# Side-chain edits at the interface between an antibody Fv and an acylphosphatase

## The starting complex

The target is an acylphosphatase from Chloroflexota, possibly one domain of the full protein. The binder is an antibody Fv with a heavy chain (HC) and a light chain (LC). All structures and binding outcomes here are computed predictions, not experimental measurements.

Target sequence: MNNNSLLPENKQIHLFIDGRVQEVGFRYFVYDFAQQNGLSGWVRNRSNGQVEVLAEGSTEALTNLLNLVKQGPSSSVVTEIKFEWSDAERRYSQFSMLVTE

Starting design: VH: QVQLEQSGAEVKKPGSSVKVSCKASGPTFSYTLISWVRQAPGQGLEWMGRIDTELGFPNYAQKFQGRVTFTADKSTATSYMELRSLKSEDTAVYYCARVEFQKDGLSLKVWGLGTTVTVSS VL: DIVMTQSPLSLPVIPGEPASISCRSSQSLVLDDGITFLDWYLQKPGQSPQLLIYLVSNRDSGVPDRFSGSGSGTDFTLTISRVEAEDVGVYYCLQLLQSPSFTFGGGTKLEIK

Predicted starting complex, target first:
């Protein structure tokens, strides 16, 4: 078997971000990164004050996203991030900003 | 407050390159997106692209793909724009601007004073 | 790329009179949640650009209330209710929807008659 099949696999990360993270441009901050790095999925505000992200792409791009959101945009204060890795669902063709849930 | 300090004016010959610096100053410099915008004499503003100074990931407007390189050194809070294969039409003032995220958007809120680059034979 | 078209190109005004500047985009600047990504910038003579209005209608800190922004979808307006001499300069709209390919309008030069 030729080893040309060793391509990066898509993974999923599911993030819940706590802190002063709403009304500080956080959703667009994530959206913008995702557009630049070929990620698919979505970001939304939660009614409990969190920002929630579900992103799919290479492990490298997703790890960079995780590290980026630990800092957040300049007006934010990130106090906690909960996250879970999984296999990609491969259901998302783009990255979207969703309404608050 | 954050301010952006740009390198001095440059006079260049066609075919050469120029490297303009943009140093952020202020109490803290953490994650930052730096955009580059130019303005030819008597012309409007032209967006060139931007760089993520934490991860060093640049993005370029299509017009400049292959001719421009953005770099950043977060230890010195300095971003750089290098434009290669200069032509007379690259004569312009080159601005850096810091992206600020607010509400659910972003804006170019803090601007450098500009660097004049003159390309003449 | 999203094309941003401003009108008029030049706008001579008598101090104390209102002024209105139009910006049109080649496609909607609205995302699914209704947020519209359009800014206005002013470049006074000999100066760097400065932010005036963000997200269509929000004045940046320190911007006088005689400046207002409005519009939706593809049509946007910057209004100056009573022009002052210090308002002279070139006004630019900027779309910030299509990351990373942001585009400015061509500019509108406001000048005193």
């Amino acid at each position: 078997m030729n080893n040309n099949s060793l391509l990066p696999e898509n993974k999923q990360i599911h993030l819940f971000i706590d802190g002063r993270v709403q009304e500080v441009g956080f959703r667009y901050f994530v959206y913008d990164f995702a557009q630049q790095n070929g990620l698919s999925g979505w970001v939304r505000n939660r009614s409990n004050g969190q920002v929630e992200v579900l992103a799919e792409g290479s492990t490298e791009a997703l790890t960079n996203l995780l590290n980026l959101v630990k800092q957040g945009p300049s007006s934010s204060v990130v106090t906690e991030i909960k996250f879970e890795w999984s296999d990609a669902e491969r259901r998302y063709s783009q990255f979207s900003m969703l309404v608050t849930e | 407050q954050v301010q952006l300090e740009q390198s001095g004016a440059e006079v260049k010959k066609p075919g050469s390159s120029v490297k303009v610096s943009c140093k952020a100053s202020g109490p803290t410099f953490s994650y930052t997106l730096i955009s580059w915008v130019r303005q030819a004499p008597g012309q409007g503003l032209e967006w060139m692209g931007r760089i993520d100074t934490e991860l060093g990931f640049p993005n370029y407007a299509q017009k400049f793909q292959g001719r421009v390189t953005f770099t950043a050194d977060k230890s010195t809070a300095t971003s750089y724009m290098e434009l290669r294969s200069l032509k007379s039409e690259d004569t312009a003032v080159y601005y850096c601007a810091r992206v600020e995220f607010q509400k659910d958007g972003l804006s170019l809120k803090v601007w450098g004073l500009g660097t004049t680059v003159t390309v003449s034979s | 790329d999203i094309v941003m078209t401003q009108s008029p190109l030049s706008l001579p005004v008598i101090p104390g009179e209102p002024a209105s500047i139009s910006c049109r985009s080649s496609q909607s600047l609205v995302l699914d949640d209704g947020i519209t990504f359009l800014d206005w910038y002013l470049q006074k003579p000999g100066q760097s650009p400065q932010l005036l209005i963000y997200l269509v209608s929000n004045r940046d800190s320190g911007v006088p209330d005689r400046f207002s922004g409005s519009g939706s979808g593809t049509d946007f307006t910057l209004t100056i209710s009573r022009v002052e001499a210090e308002d002279v300069g070139v006004y630019y709209c900027l779309q910030l929807l299509q990351s990373p390919s942001f585009t400015f309008g061509g500019g509108t030069k406001l000048e005193i008659k």

Numbering runs sequentially along each chain and follows no antibody scheme. Binder residues carry HC or LC; residues without a prefix belong to the target.

The Fv sits over the target helix spanning R27 to N37. From CDR-H3, HC F101 packs against G25, Y28, F29 and P73, while HC L106 joins LC F37 at Y28. HC D104 and LC D33 form salt bridges with R27, and HC R50 forms one with D32. HC Y31, HC L55 and HC F57 reach a second helix bearing N64, L68 and Q71.

## Light-chain loops at D32 and R27

In step 1, LC S99G makes the Fv an equivalent predicted binder relative to the starting design. The serine in CDR-L3 hydrogen-bonds to D32, whereas glycine only grazes Q36. That bond appears dispensable, perhaps because HC R50 also engages D32. The edit is not kept.

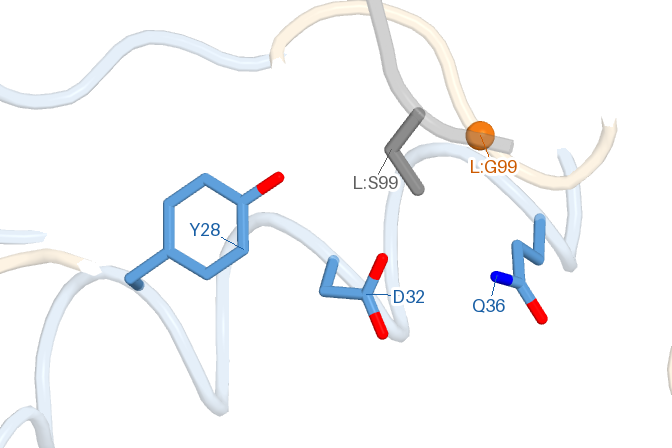
LC S99G near Y28, D32 and Q36, with the old side chain in gray, the new one in orange and target residues in blue. These views use one predicted model apiece and draw its polar contacts as dashes; the text follows the consensus of the predictions, so the two can differ.

In step 2, with LC D33W in place, predicted binding falls. The edit replaces the CDR-L1 salt bridge partner of R27 with a bulky, neutral ring, and the variant cannot be placed reliably on the target. Lost charge pairing or crowding could be responsible. The aspartate stays.

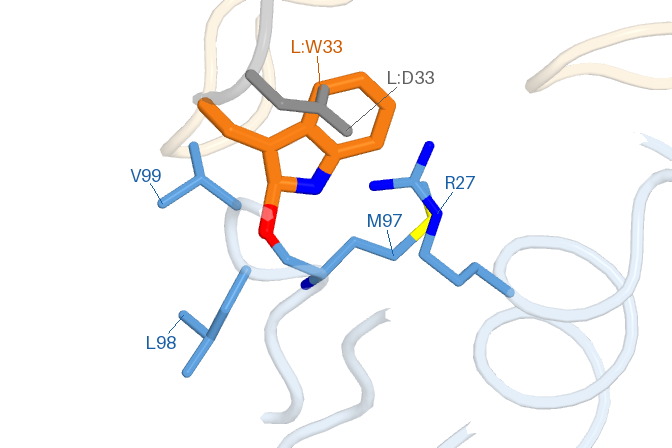
LC D33W beside R27, M97, L98 and V99.

## Aromatic contacts around Y28 and F29

In step 3, HC Y31F + HC K103I + LC F37I renders the Fv much less potent in predicted binding. Originally, HC Y31 packs on F29, L68 and Q71, HC K103 pairs backbone to backbone with E23 and G25, and LC F37 lies against Y28. The variant's pose is too uncertain to show which change matters, and it is discarded.

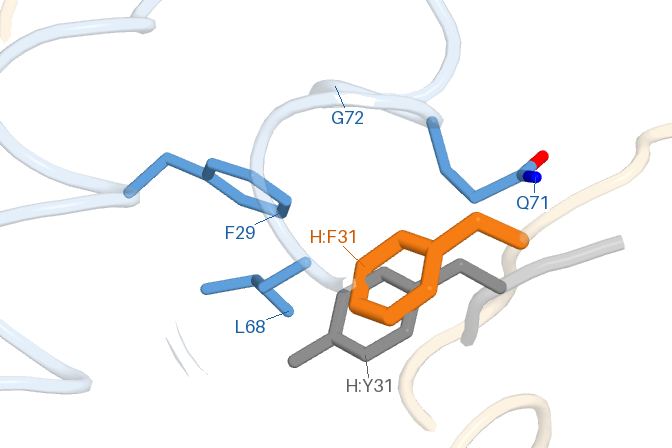
HC Y31F with F29, L68, Q71 and G72.

In step 4, for the HC F101W + LC P100H + LC F102G variant, the modelled interface binds about as before. Tryptophan retains G25, F29 and P73 but not Y28, and the HC K103 backbone bond to E23 disappears. Both LC positions lose contacts that were marginal anyway. A larger ring seems tolerable in this combination, but nothing is adopted.

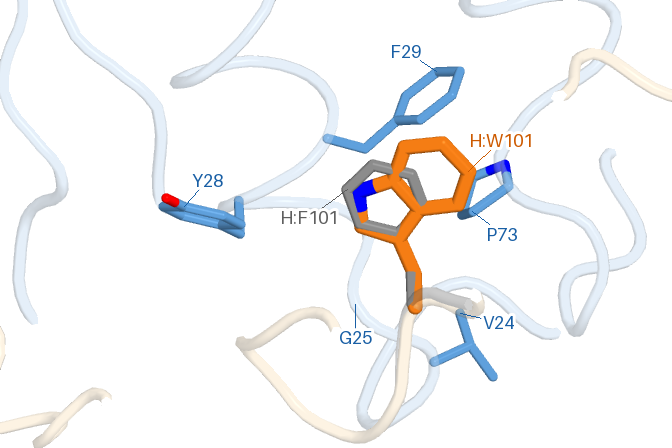
HC F101W among V24, G25, Y28, F29 and P73.

In step 5, HC F101L + HC K103R + LC P100Q is predicted to be unfavorable. No dependable pose emerges. Leucine lacks the flat face that phenylalanine offers Y28 and F29, a plausible cost, although the other edits may contribute. The starting design stands.

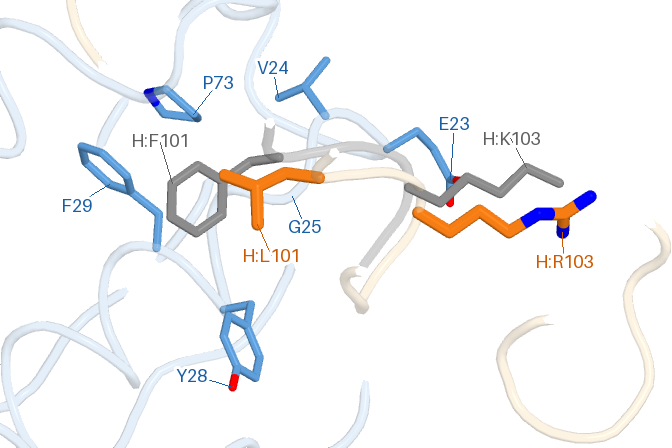
HC F101L + HC K103R near E23, G25, Y28, F29 and P73.

In step 6, HC L55F + HC F101Y + HC L106M makes the Fv a better predicted binder. HC F55 packs on F33 and N64, where leucine met N64 and L68. HC Y101 preserves the phenylalanine's contacts while adding a hydroxyl, and HC M106 still covers Y28. The new aromatic pairing with F33 may help, but no edit is isolated. All three are carried forward.

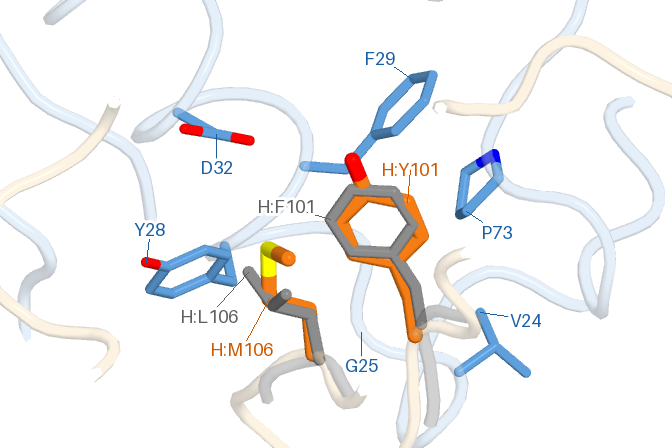
HC F101Y + HC L106M around G25, Y28, F29, D32 and P73.

In step 7, with LC F37Y in place, predicted binding rises. This CDR-L1 ring keeps Y28 and now also touches M97 on a target strand. Elsewhere, HC Y31 gains packing on F33, HC Y101 on D32 and LC D33 on R27, suggesting a closer fit overall. This becomes the best design so far.

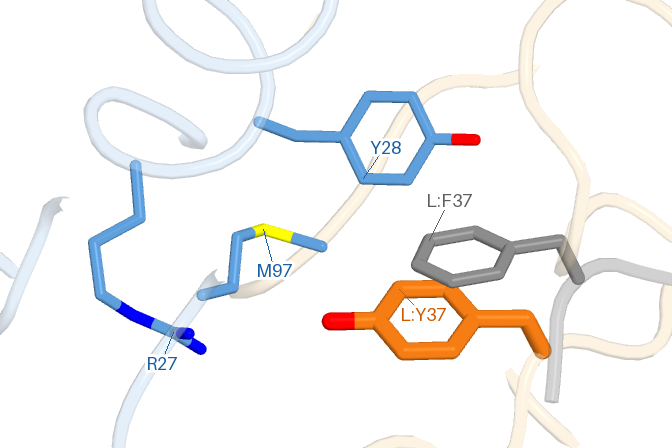
LC F37Y beside R27, Y28 and M97.

## CDR-H2 and the helix from D32 to N37

In step 8, HC F55W + LC Y37F + LC S99D renders the Fv far less potent in predicted binding. Tryptophan gains a hydrogen bond to N64 but leaves L68, and LC F37 undoes step 7. LC D99 puts a negative charge beside D32, where serine made a hydrogen bond. Repulsion probably adds to the cost of the reversion. The set is dropped.

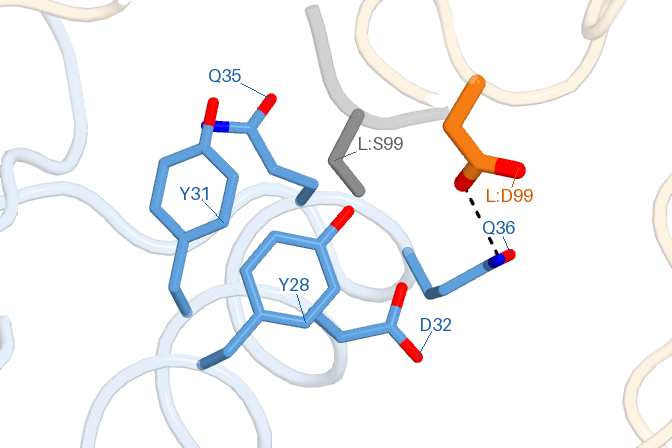
LC S99D with Y28, Y31, D32, Q35 and Q36.

In step 9, for the HC F55Y + HC F57Q + HC D104E variant, the modelled interface binds better. HC Y55 holds F33 and N64 but not L68. HC Q57 keeps a backbone bond to Q36 while giving up packing on N37. HC E104, like the aspartate, pairs with R27 and lies near the negative E23. Polar groups may suit the amide-rich surface facing CDR-H2, but the contacts do not explain the gain. All three edits enter the best design so far.

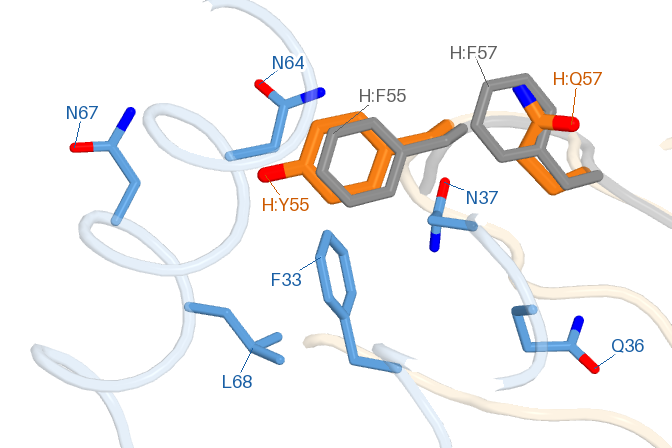
HC F55Y + HC F57Q facing F33, Q36, N37, N64, N67 and L68.

## Loop residues flanking the central contacts

In step 10, HC T53P + HC K103G + LC I35N is predicted to be strongly unfavorable. Glycine preserves the backbone bonds to E23 and G25, and the other two positions have little or no target contact before or after. However, HC R50 and HC Q57 lose their bonds to Q36, and LC S99 leaves Y28. Proline or glycine may disturb loop shape. None is kept.

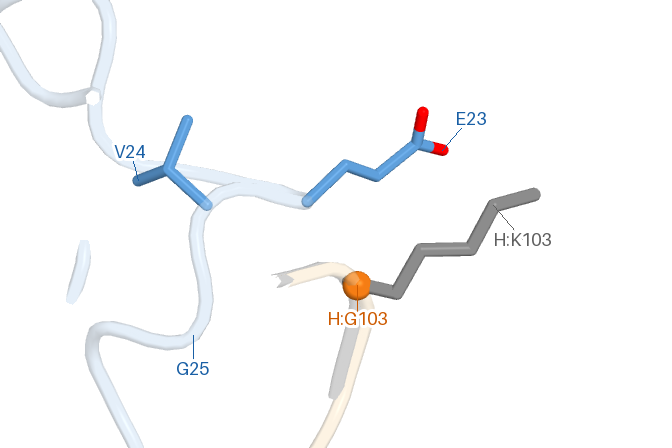
HC K103G alongside E23, V24 and G25.

In step 11, LC Y37F makes the Fv a poorer predicted binder relative to the best design so far. Phenylalanine still reaches Y28 and M97, but LC D33 stops packing on R27, M97 and L98 and meets V99 instead. The hydroxyl may therefore act by positioning CDR-L1 rather than through the ring's own contacts. Tyrosine is retained.

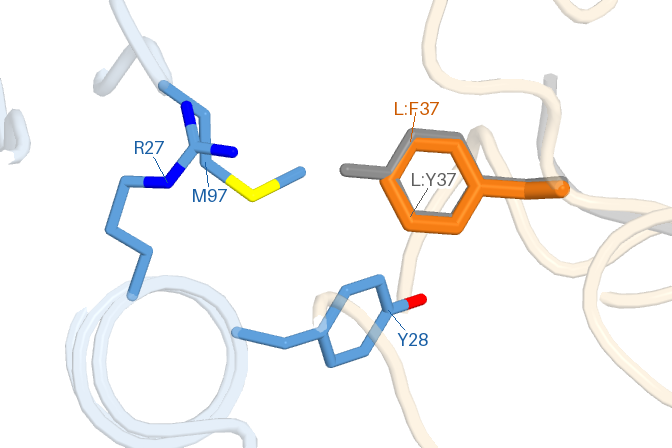
LC Y37F next to R27, Y28 and M97.

In step 12, with HC S30Y in place, predicted binding stays level. Tyrosine packs on Q71, which serine only brushes. Extra contact at this polar edge apparently adds little, and serine stays.

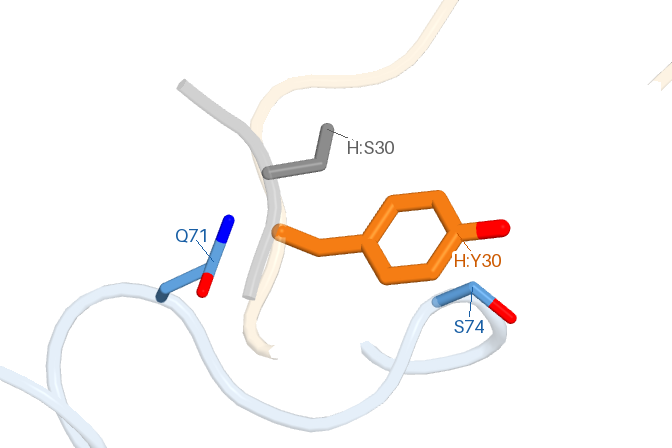
HC S30Y near Q71 and S74.

In step 13, LC I35D renders the Fv less potent in predicted binding. Aspartate turns a glancing contact with R27 into a salt bridge, so the contacts alone do not account for the loss. R27 already has two acidic partners, and a third may bring repulsion and a desolvation cost. Isoleucine stays.

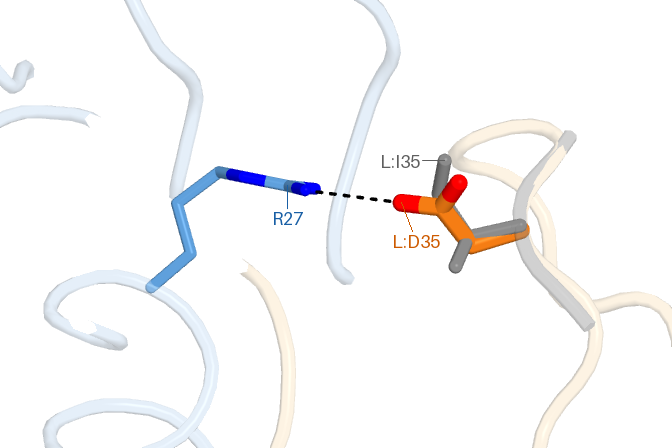
LC I35D beside R27.

## CDR-H3 and CDR-L3 around Y28 and D32

In step 14, for the HC Y101W + HC E104F + LC Y37I variant, the modelled interface binds far worse. HC Y101 hydrogen-bonds to D32 in the best design so far; tryptophan loses that bond and the packing on G25 and D32. HC F104 replaces the R27 salt bridge with packing on E23 and R27, and LC I37 makes no stable contact. These losses probably compound, and the variant is rejected.

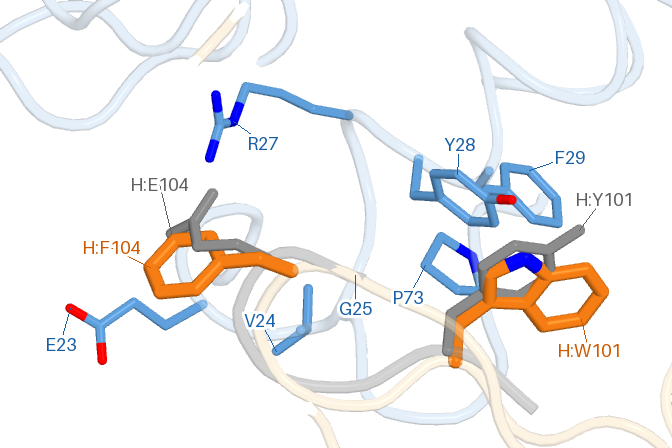
HC Y101W + HC E104F among E23, G25, R27, Y28, F29 and P73.

In step 15, HC F29Y + HC Y101F + LC S99G is predicted to be strongly unfavorable. HC position 29 stays off the target, while the other edits remove two hydroxyls that bond to D32. HC L33 also leaves D32, and bonds to Q36 are lost. Since LC S99G alone is neutral in the starting design, the tyrosine hydroxyl, or losing both together, is the likelier cause. The edits are not kept.

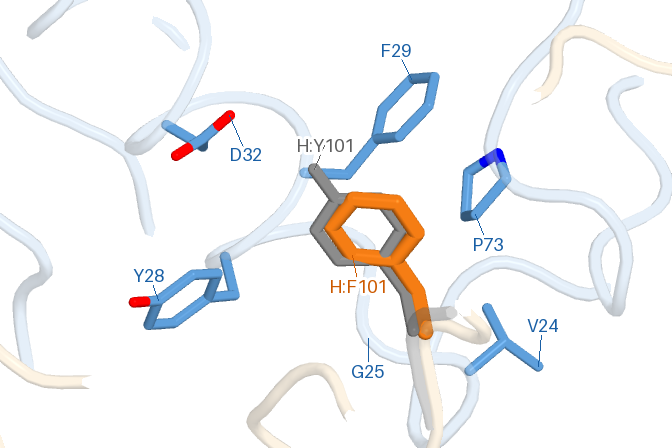
HC Y101F with G25, Y28, F29, D32 and P73.

In step 16, LC S99K makes the Fv an equivalent predicted binder relative to the best design so far. Lysine forms no salt bridge with D32 and gives up the serine's contacts with Y28, Y31, D32 and Q35. As in step 1, those contacts seem expendable, though serine remains in the design.

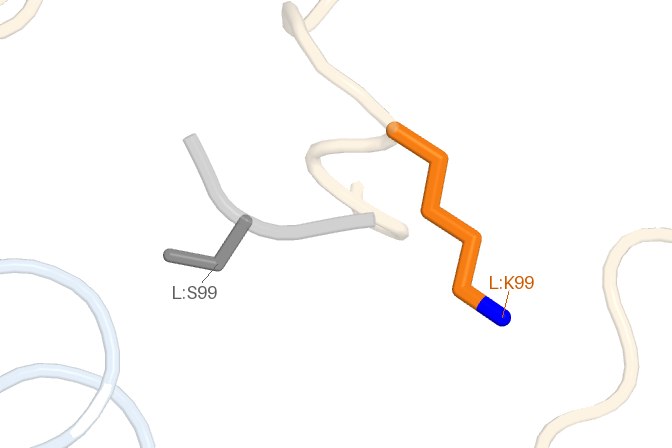
LC S99K, with the old binder laid onto the new pose and no target residue close enough to be drawn.

In step 17, with HC F29Q + HC Q102Y + HC M106Y in place, predicted binding falls. HC position 29 still makes no contact, and HC position 102 remains marginal. HC Y106 adds D32 to the methionine's Y28 contact, but HC Y101 loses G25 and P73, and HC K103 loses its backbone bond to E23. The added rings may displace CDR-H3. The set is discarded.

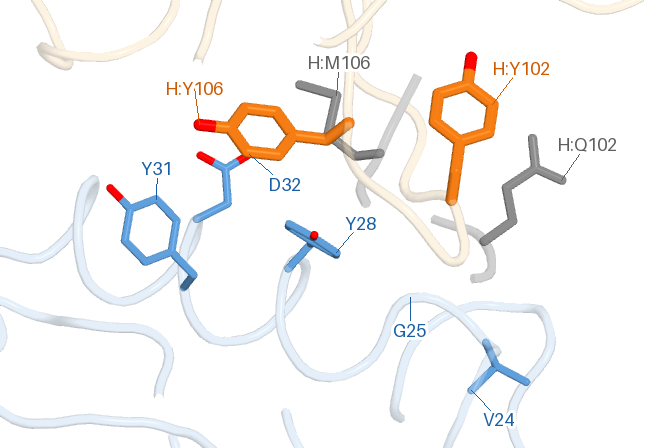
HC M106Y + HC Q102Y near V24, G25, Y28, Y31 and D32.

## The rim at Q36 and S74

In step 18, HC F29Y + HC N59L + LC F102P renders the Fv less potent in predicted binding. HC Y29 newly touches S74, but leucine cannot reproduce the asparagine's hydrogen bond to Q36. LC P102 loses a faint Y28 contact, and CDR-L3 contacts shift from LC L97 and LC S99 to LC Q98. The missing bond or the altered loop could be responsible. None is adopted.

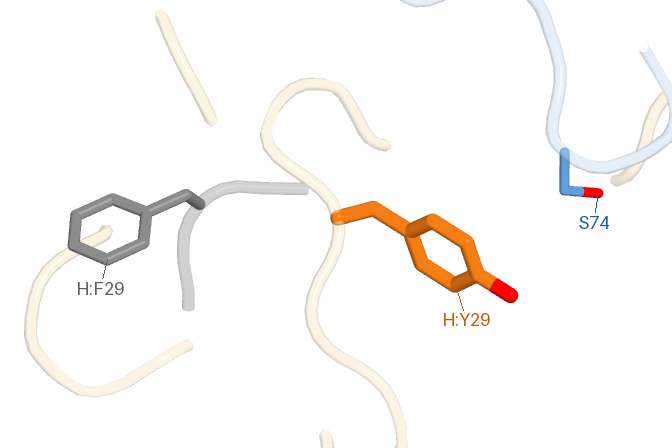
HC F29Y near S74, with the old binder laid onto the new pose.

## What the target favors

The best design overall comes from step 9 and differs from the start by HC L55Y + HC F57Q + HC F101Y + HC D104E + HC L106M + LC F37Y. Its interface is modelled with confidence, and its predicted binding is far better than the starting design's.

Final design: VH: QVQLEQSGAEVKKPGSSVKVSCKASGPTFSYTLISWVRQAPGQGLEWMGRIDTEYGQPNYAQKFQGRVTFTADKSTATSYMELRSLKSEDTAVYYCARVEYQKEGMSLKVWGLGTTVTVSS VL: DIVMTQSPLSLPVIPGEPASISCRSSQSLVLDDGITYLDWYLQKPGQSPQLLIYLVSNRDSGVPDRFSGSGSGTDFTLTISRVEAEDVGVYYCLQLLQSPSFTFGGGTKLEIK

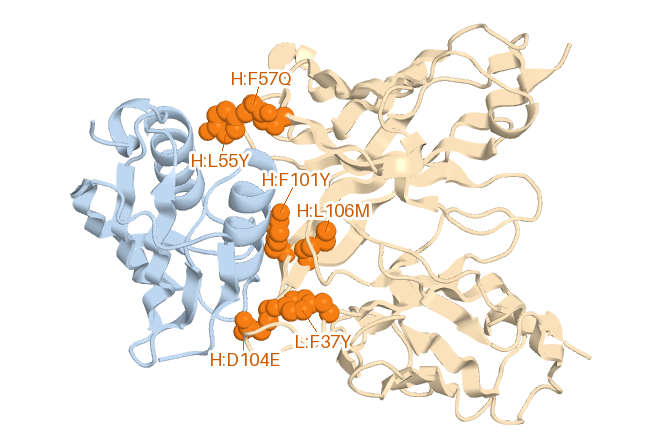
The whole final complex, with the target in pale blue, the binder in pale orange and side chains that differ from the start as orange spheres.

The predictions favor aromatic packing around Y28 and F29, bordered by polar contacts. Tyrosine at LC 37 has the clearest support, from single edits in both directions. HC 101 appears to suit a tyrosine, which packs between G25, Y28, F29 and P73 and bonds to D32. An aromatic at HC 55 against F33, glutamine at HC 57 and methionine at HC 106 are favored only as parts of combinations. The best model also holds R27 with acids at LC 33 and HC 104, D32 with HC R50, and Q36 with CDR-H2 hydrogen bonds.

The predictions disfavor tryptophan at LC 33 and a third acid near R27. Less certainly, they argue against an acid facing D32, aliphatic replacements for the central rings, and proline, glycine or added bulk that reshapes the loops. New contacts alone, whether a ring on Q71 or another salt bridge to R27, do not ensure better predicted binding.